# Mutating a minibinder against MobA

The target was the bacterial protein MobA.

Target sequence: MIVKKVPNPKKSASKAQRIGQLTSYVRSPESESPQEKCLYAGARGFMMDDPKSQTAEMIALSQEAVRSKDTINHYVLSWREGEQPSPEQVEEAVSIFMDELGWKDHQAIYGLHSYTDNIHLHIVINRVHPETLKIVEKNRGFDIELAHKAIARIEHAQG

Starting binder sequence: DDEEDFEELVDLLIYFIERARGGPISKEEYRKLVRKFKNPDEVIEFFREFFREQWRKFRRRRRQ

Predicted structure:
């Protein structure tokens, strides 16, 4: 299993515009990438159960970090060649990943994508905690170390 | 780009209000909201305050 962090956009987009674009891509990638399909989608940490409301909630919570232009992190988890996780395995992977990175109760939107024969999971996480209204950055912001630890836990659980 | 963000934010705010109350807002309420907002920052600020209110209600229901 491999984890990659997608860099934040270099061009200035509003928090709202970025969140809208990311959540739309994660759930319905075909307009941005015609050969890419979303096989399974999920969400965590929201009051409402529909996609549009969840995008609105993520935008609203992101505004609490008034001095930060970007509160959203985007990760891609890739299973081994020929492996496709079940919905239950996707939910387990998201749980472990968010717990390890210190965002257990945070908002997240995620989608399992296929691109040709490659299967990968997009996870879009809001770093603003819904109770404290502050950004959480475990391990002094060195999240890649935590991401590798999370991958090892996921592989152990699913192995 | 700011003009597209403004319209999209207003539409999202209206949608979220309707979901939170369980029904459509009136034409008069819509006009009042649209008249309040002169720029995206005002839409964003209203969005933030409305979310805080809904979250407080949501937390209270979960604890009961």
């Amino acid at each position: 299993m491999i984890v990659k962090k997608v860099p934040n956009p270099k061009k200035s987009a509003s928090k709202a515009q970025r969140i809208g674009q990311l959540t739309s891509y994660v759930r319905s990638p075909e307009s941005e990438s015609p050969q890419e399909k979303c096989l399974y989608a999920g969400a965590r940490g929201f009051m409402m159960d529909d996609p549009k409301s969840q995008t609105a909630e993520m935008i609203a919570l992101s505004q609490e970090a008034v001095r930060s232009k970007d509160t959203i992190n985007h990760y891609v988890l890739s299973w081994r060649e020929g492996e496709q996780p079940s919905p239950e395995q996707v939910e387990e992977a998201v749980s472990i990943f968010m717990d390890e990175l210190g965002w257990k109760d945070h908002q997240a939107i995620y989608g399992l994508h296929s691109y040709t024969d490659n299967i990968h999971l997009h996870i879009v996480i809001n770093r603003v905690h819904p109770e404290t209204l502050k950004i959480v950055e475990k391990n002094r912001g060195f999240d890649i170390e935590l991401a590798h630890k999370a991958i090892a836990r996921i592989e152990h659980a699913q192995g | 780009d700011d003009e597209e963000d403004f319209e999209e934010l207003v539409d999202l705010l209206i949608y979220f209000i309707e979901r939170a109350r369980g029904g459509p807002i009136s034409k008069e309420e819509y006009r009042k909201l649209v008249r309040k907002f002169k720029n995206p920052d005002e839409v964003i600020e209203f969005f933030r305050e409305f979310f805080r209110e809904q979250w407080r209600k949501f937390r209270r229901r979960r604890r009961q």

Every structure and outcome described here was predicted by computer, and none was measured in an experiment.

## 1. p.Arg48Tyr

Arg48, on binder helix 3, lay against target Gln63 and formed a salt bridge with Glu64. Replacing it with tyrosine left predicted binding about the same, so the starting design remained the parent sequence. The ring rested on target Ala60 and Gln63, and this packing may have offset the lost charge pair.

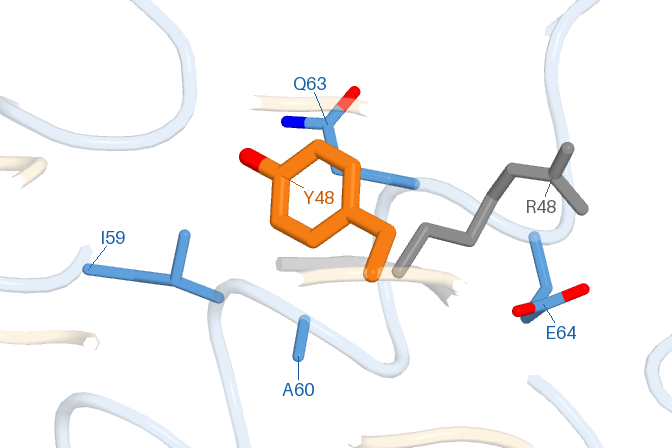
The p.Arg48Tyr site, with the old side chain in gray, the new one in orange, and target Ile59, Ala60, Gln63 and Glu64 in blue. Only one of the repeated predictions is pictured each time, with dashes for its possible hydrogen bonds; only those that persist from model to model count as bonds in the text.

## 2. p.Asp5Glu

On binder helix 1, Asp5 only grazed target Ser14 and Gln17. The glutamate mutant outperformed the parent sequence in silico and took its place. Glu5 hydrogen-bonded to Ser14 and lay against Gln17, probably because its extra methylene brought the same charged group within reach.

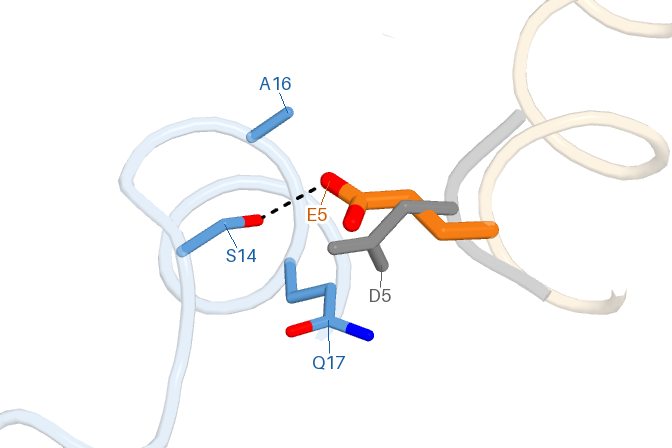
Mutation p.Asp5Glu beside target Ser14, Ala16 and Gln17.

## 3. p.Phe51His

Histidine replaced the binder's Phe51, a helix 3 residue touching target Met47, Glu57, Ala60 and Leu61. The modelled interaction got stronger, and the mutation was kept. His51 retained all those neighbours except Leu61. A smaller, more polar ring may have fitted more comfortably beside Glu57, although it made no hydrogen bond at this stage.

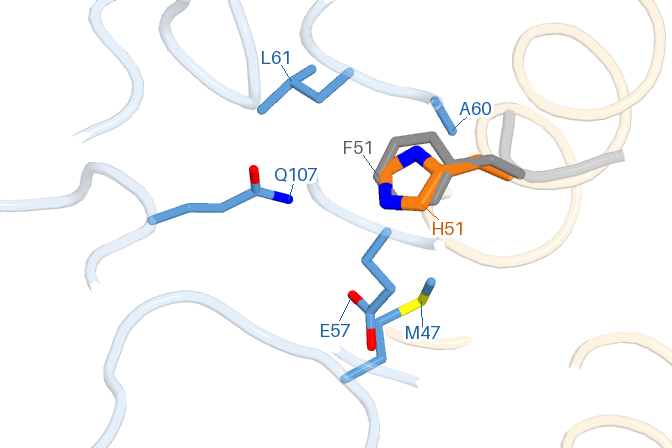
Mutation p.Phe51His among target Met47, Glu57, Ala60 and Leu61.

## 4. p.Phe16Leu

Binder Phe16, on helix 1, spanned target Met48, Ser53, Ala56 and Glu57. The leucine mutant performed much like the parent sequence in silico and was set aside. Leu16 reached only Ala56, while binder Glu5 left its partners and joined binder Asp2 in pairing with target Arg67. Those salt bridges may have compensated for the reduced packing.

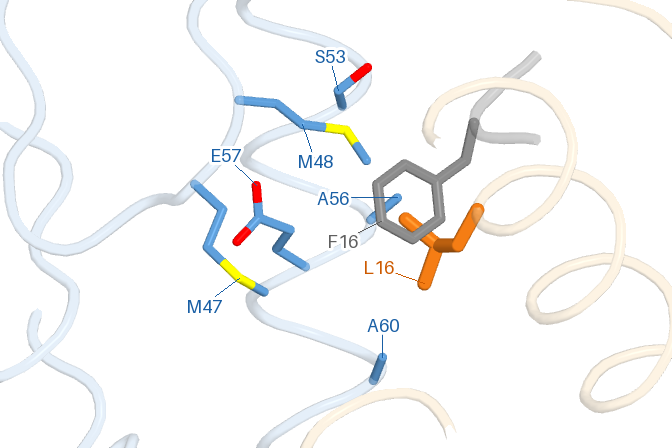
Target Met48, Ser53, Ala56 and Glu57 around p.Phe16Leu.

## 5. p.Phe47Met

Phe47 of binder helix 3, which sat against target Ala56 and Ala60, became methionine. Predicted binding was stronger, and this mutant became the parent sequence. The new side chain kept Ala56 and exchanged Ala60 for target Ile59. Flexible methionine plausibly followed this nonpolar helix surface better than a rigid ring.

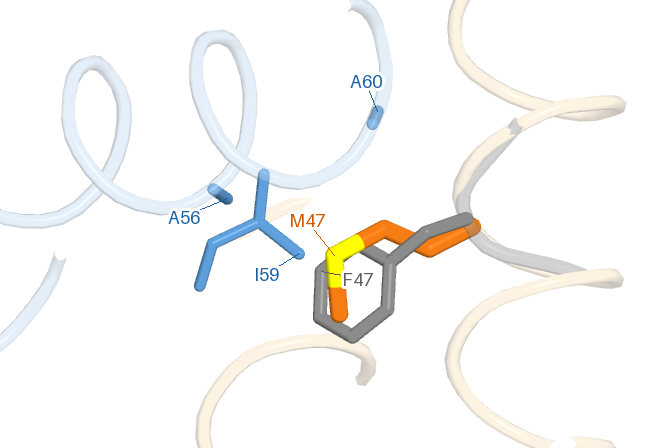
Mutation p.Phe47Met facing target Ala56, Ile59 and Ala60.

## 6. p.Phe58Trp

Further along binder helix 3, Phe58 touched the target's own Met47, a loop residue. With tryptophan there, the modelled interaction was essentially unchanged, and phenylalanine stayed. The larger ring found no partner beyond that methionine, so its extra surface apparently went unused.

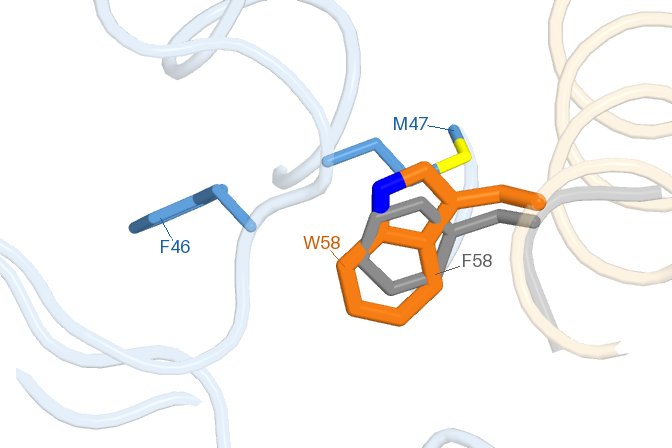
Mutation p.Phe58Trp near target Phe46 and Met47.

## 7. p.Ile44Leu

Binder Ile44, resting on target Gln63 from helix 3, was swapped for leucine. Predicted binding held steady, and the mutation was dropped. Leu44 met the same glutamine, suggesting that the position of the side-chain branch mattered little.

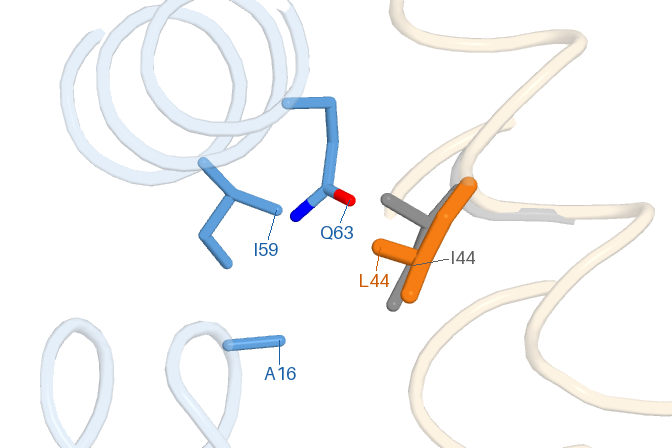
Target Ala16, Ile59 and Gln63 around p.Ile44Leu.

## 8. p.Glu8Trp, p.Ala20Val and p.Ile25Leu

Three binder mutations arrived together. Glu8 on helix 1 and Ile25 in a loop had no consistent target contact, while Ala20 on helix 1 just brushed target Met48. The mutant outperformed the parent sequence in silico, and all three mutations were carried forward.

Trp8 covered target Ala16, Gln17, Gly20 and Ile59, whereas Val20 still only brushed Met48 and Leu25 found no lasting partner. Elsewhere, binder His51 lost contact with target Met47 but gained a hydrogen bond to Glu57. Alanine and glycine leave room on a helix for a broad ring, making Trp8 a plausible contributor, but no mutant separated the three effects.

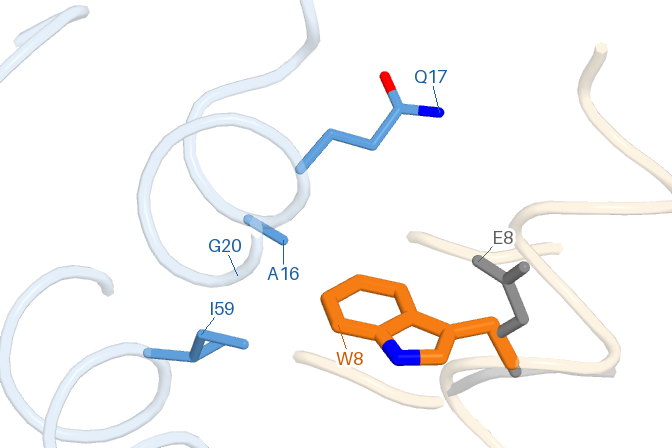
Mutation p.Glu8Trp with target Ala16, Gln17, Gly20 and Ile59.

## 9. p.Tyr15His

Tyr15, on binder helix 1, hydrogen-bonded to target Asp50 and leaned on Lys52. Histidine made little difference to predicted binding and was not adopted. It preserved both interactions and also touched target Ser53, so either polar ring seemed able to fill this role.

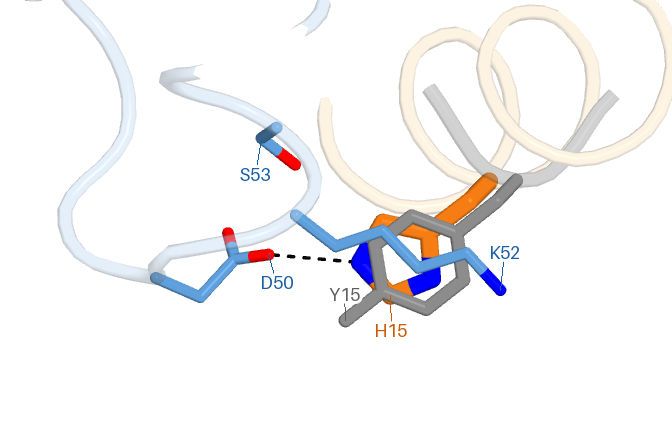
Mutation p.Tyr15His beside target Asp50, Lys52 and Ser53.

## 10. p.Trp55Tyr

From helix 3, binder Trp55 contacted the target's loops at Met47 and Pro130 and hydrogen-bonded to Glu131. The tyrosine mutant roughly matched the parent sequence in silico, so tryptophan remained. Tyr55 kept the packing without the hydrogen bond, which suggested that the bond contributed little.

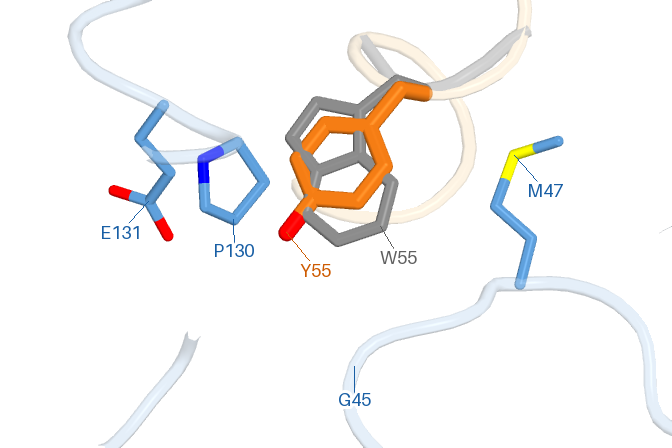
Target Met47, Pro130 and Glu131 around p.Trp55Tyr.

## 11. p.Glu45Leu

Leucine replaced Glu45, which made only glancing contact with target Gln63 from binder helix 3. The modelled interaction was neither clearly stronger nor weaker, and the parent sequence stood. Leu45 stayed equally peripheral, probably with little to bury itself against. Binder Arg48 lost its salt bridge to target Glu64, while binder Arg59 gained packing against target Glu131.

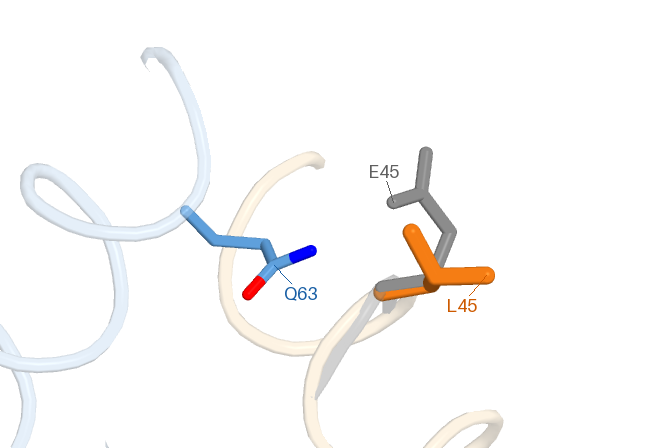
Mutation p.Glu45Leu near target Gln63.

## 12. p.Gln54Glu

Binder Gln54, another helix 3 neighbour of target Met47, became glutamate. Predicted binding scarcely moved, and glutamine was retained. Glu54 touched the same methionine, consistent with a contact that depended more on shape than on charge.

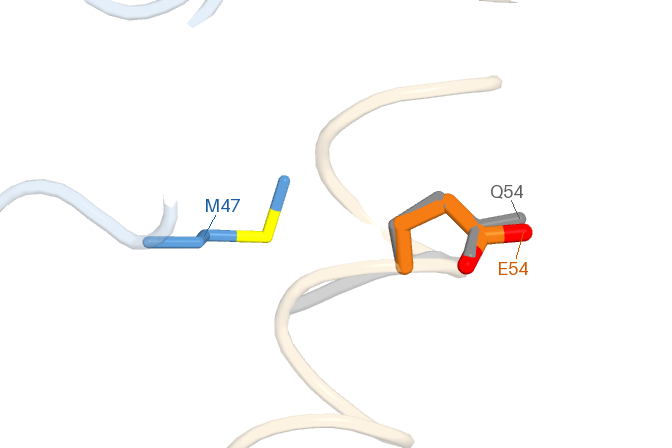
Mutation p.Gln54Glu next to target Met47.

## 13. p.Arg19Gln

Arg19 on binder helix 1 formed salt bridges with target Asp49 and Asp50 and lay against Met48. In silico, the glutamine mutant was about level with the parent sequence and was not kept. The shorter, neutral side chain lost those bridges and only skimmed target Met48, Asp50 and Ser53. Exposed charge pairs often yield little because water competes for them, which may have applied here.

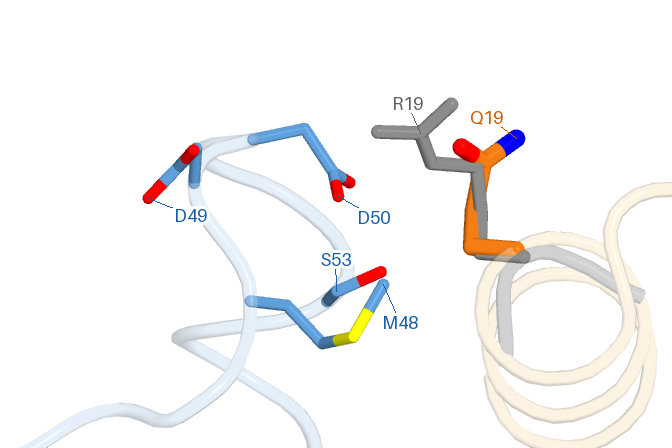
Target Met48, Asp49, Asp50 and Ser53 around p.Arg19Gln.

## 14. p.Asp11His, p.Leu12Phe and p.Arg48Lys

On binder helix 1, Asp11 formed a salt bridge with target Lys52, and Leu12 sat against Lys52 and Ala56. On helix 3, Arg48 touched target Gln63 and paired with Glu64. With all three mutated, predicted binding was far weaker, and the mutant was discarded.

His11 hardly reached Lys52, Phe12 lay across target Thr55, Ala56 and Ile59, and Lys48 kept its neighbours but not its salt bridge. Losing charge pairs on both helices while adding bulk at position 12 may have disturbed the fit. No single mutation could be blamed, though mutants 1 and 11 had tolerated losing the Arg48 bridge.

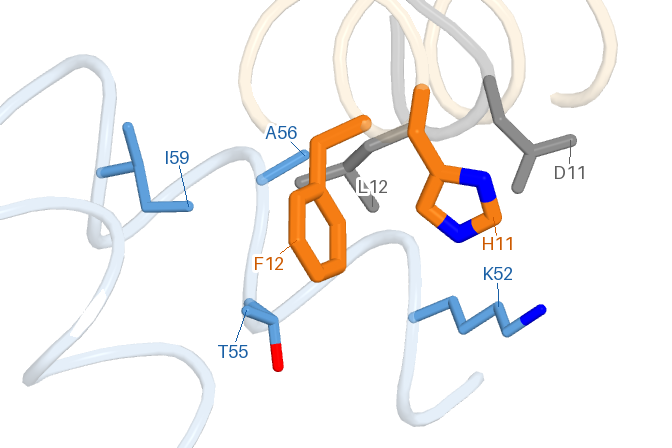
Mutations p.Leu12Phe and p.Asp11His with target Lys52, Thr55, Ala56 and Ile59.

## 15. p.Arg52Ile

Binder Arg52, also paired with target Glu64 from helix 3, was changed to isoleucine. The modelled interaction stayed much as it was, and arginine was kept. Ile52 still touched Glu64 without an opposing charge, so this salt bridge appeared dispensable.

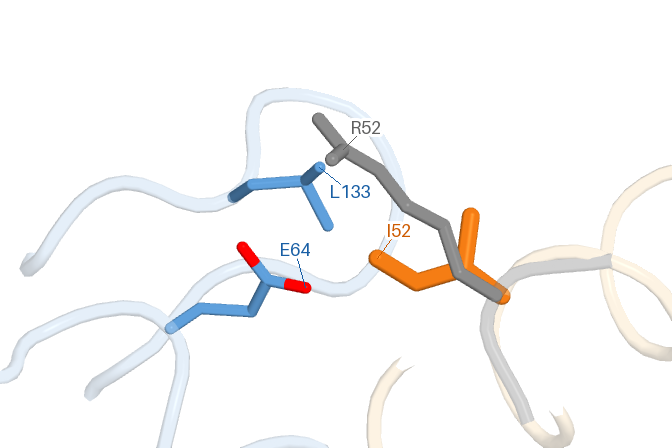
Mutation p.Arg52Ile near target Glu64 and Leu133.

## 16. p.Leu9Val

Leu9, on binder helix 1, lightly touched target Ala16 and Ile59. Shortening it to valine had no clear effect on predicted binding, and the mutation was left behind. Val9 had no persistent target contact, but there had probably been little to lose.

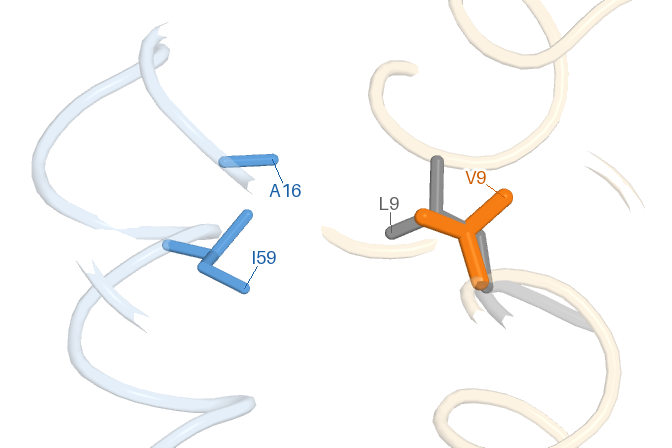
Mutation p.Leu9Val with target Ala16 and Ile59.

## 17. p.His51Val

His51, on binder helix 3, hydrogen-bonded to target Glu57 and touched Ala60. The valine mutant neither outperformed nor underperformed the parent sequence appreciably in silico, so histidine stayed. Val51 touched both residues without a hydrogen bond. Together with mutant 3, this suggested that being smaller than phenylalanine mattered more than being polar.

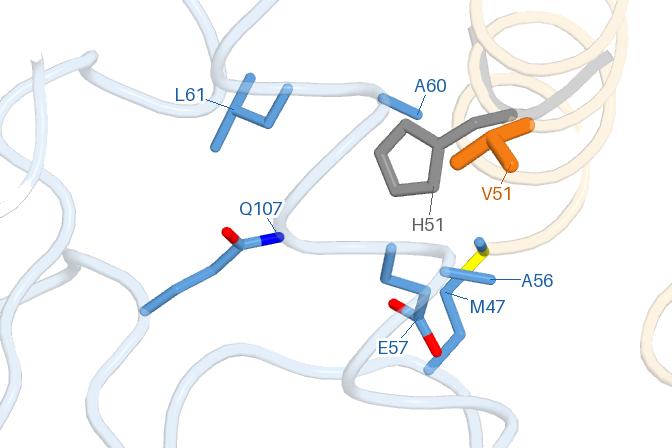
Target Met47, Glu57, Ala60 and Leu61 around p.His51Val.

## What the predictions favoured

The best design was mutant 8, carrying p.Asp5Glu, p.Glu8Trp, p.Ala20Val, p.Ile25Leu, p.Phe47Met and p.Phe51His. Its predicted binding was far stronger than the starting design's, and its interface was modelled with confidence.

Final binder sequence: DDEEEFEWLVDLLIYFIERVRGGPLSKEEYRKLVRKFKNPDEVIEFMREFHREQWRKFRRRRRQ

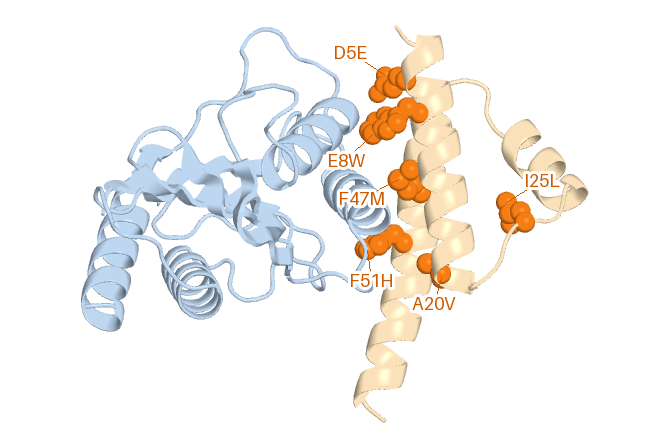
The final complex, with MobA in pale blue, the binder in pale orange, and side chains that differ from the start as orange spheres.

Binder helices 1 and 3 carried the interface. On helix 1, the predictions favoured glutamate over aspartate at position 5, where it reached target Ser14. They also favoured the trio of mutations that placed Trp8 over target Ala16 and Gly20. Binder Leu12 and Phe16 supplied nonpolar packing around target Ala56, and either polar ring tried at position 15 suited target Asp50.

On helix 3, the predictions favoured flexible methionine at position 47 and something smaller than phenylalanine at 51. Aliphatic side chains served at 44, and aromatic ones at 55 and 58 covered target Met47. Salt bridges from binder Arg19, Arg48 or Arg52 could be given up one residue at a time. The clearest thing to avoid was the combination of His11, Phe12 and Lys48, where the predictions much preferred the binder's original aspartate, leucine and arginine.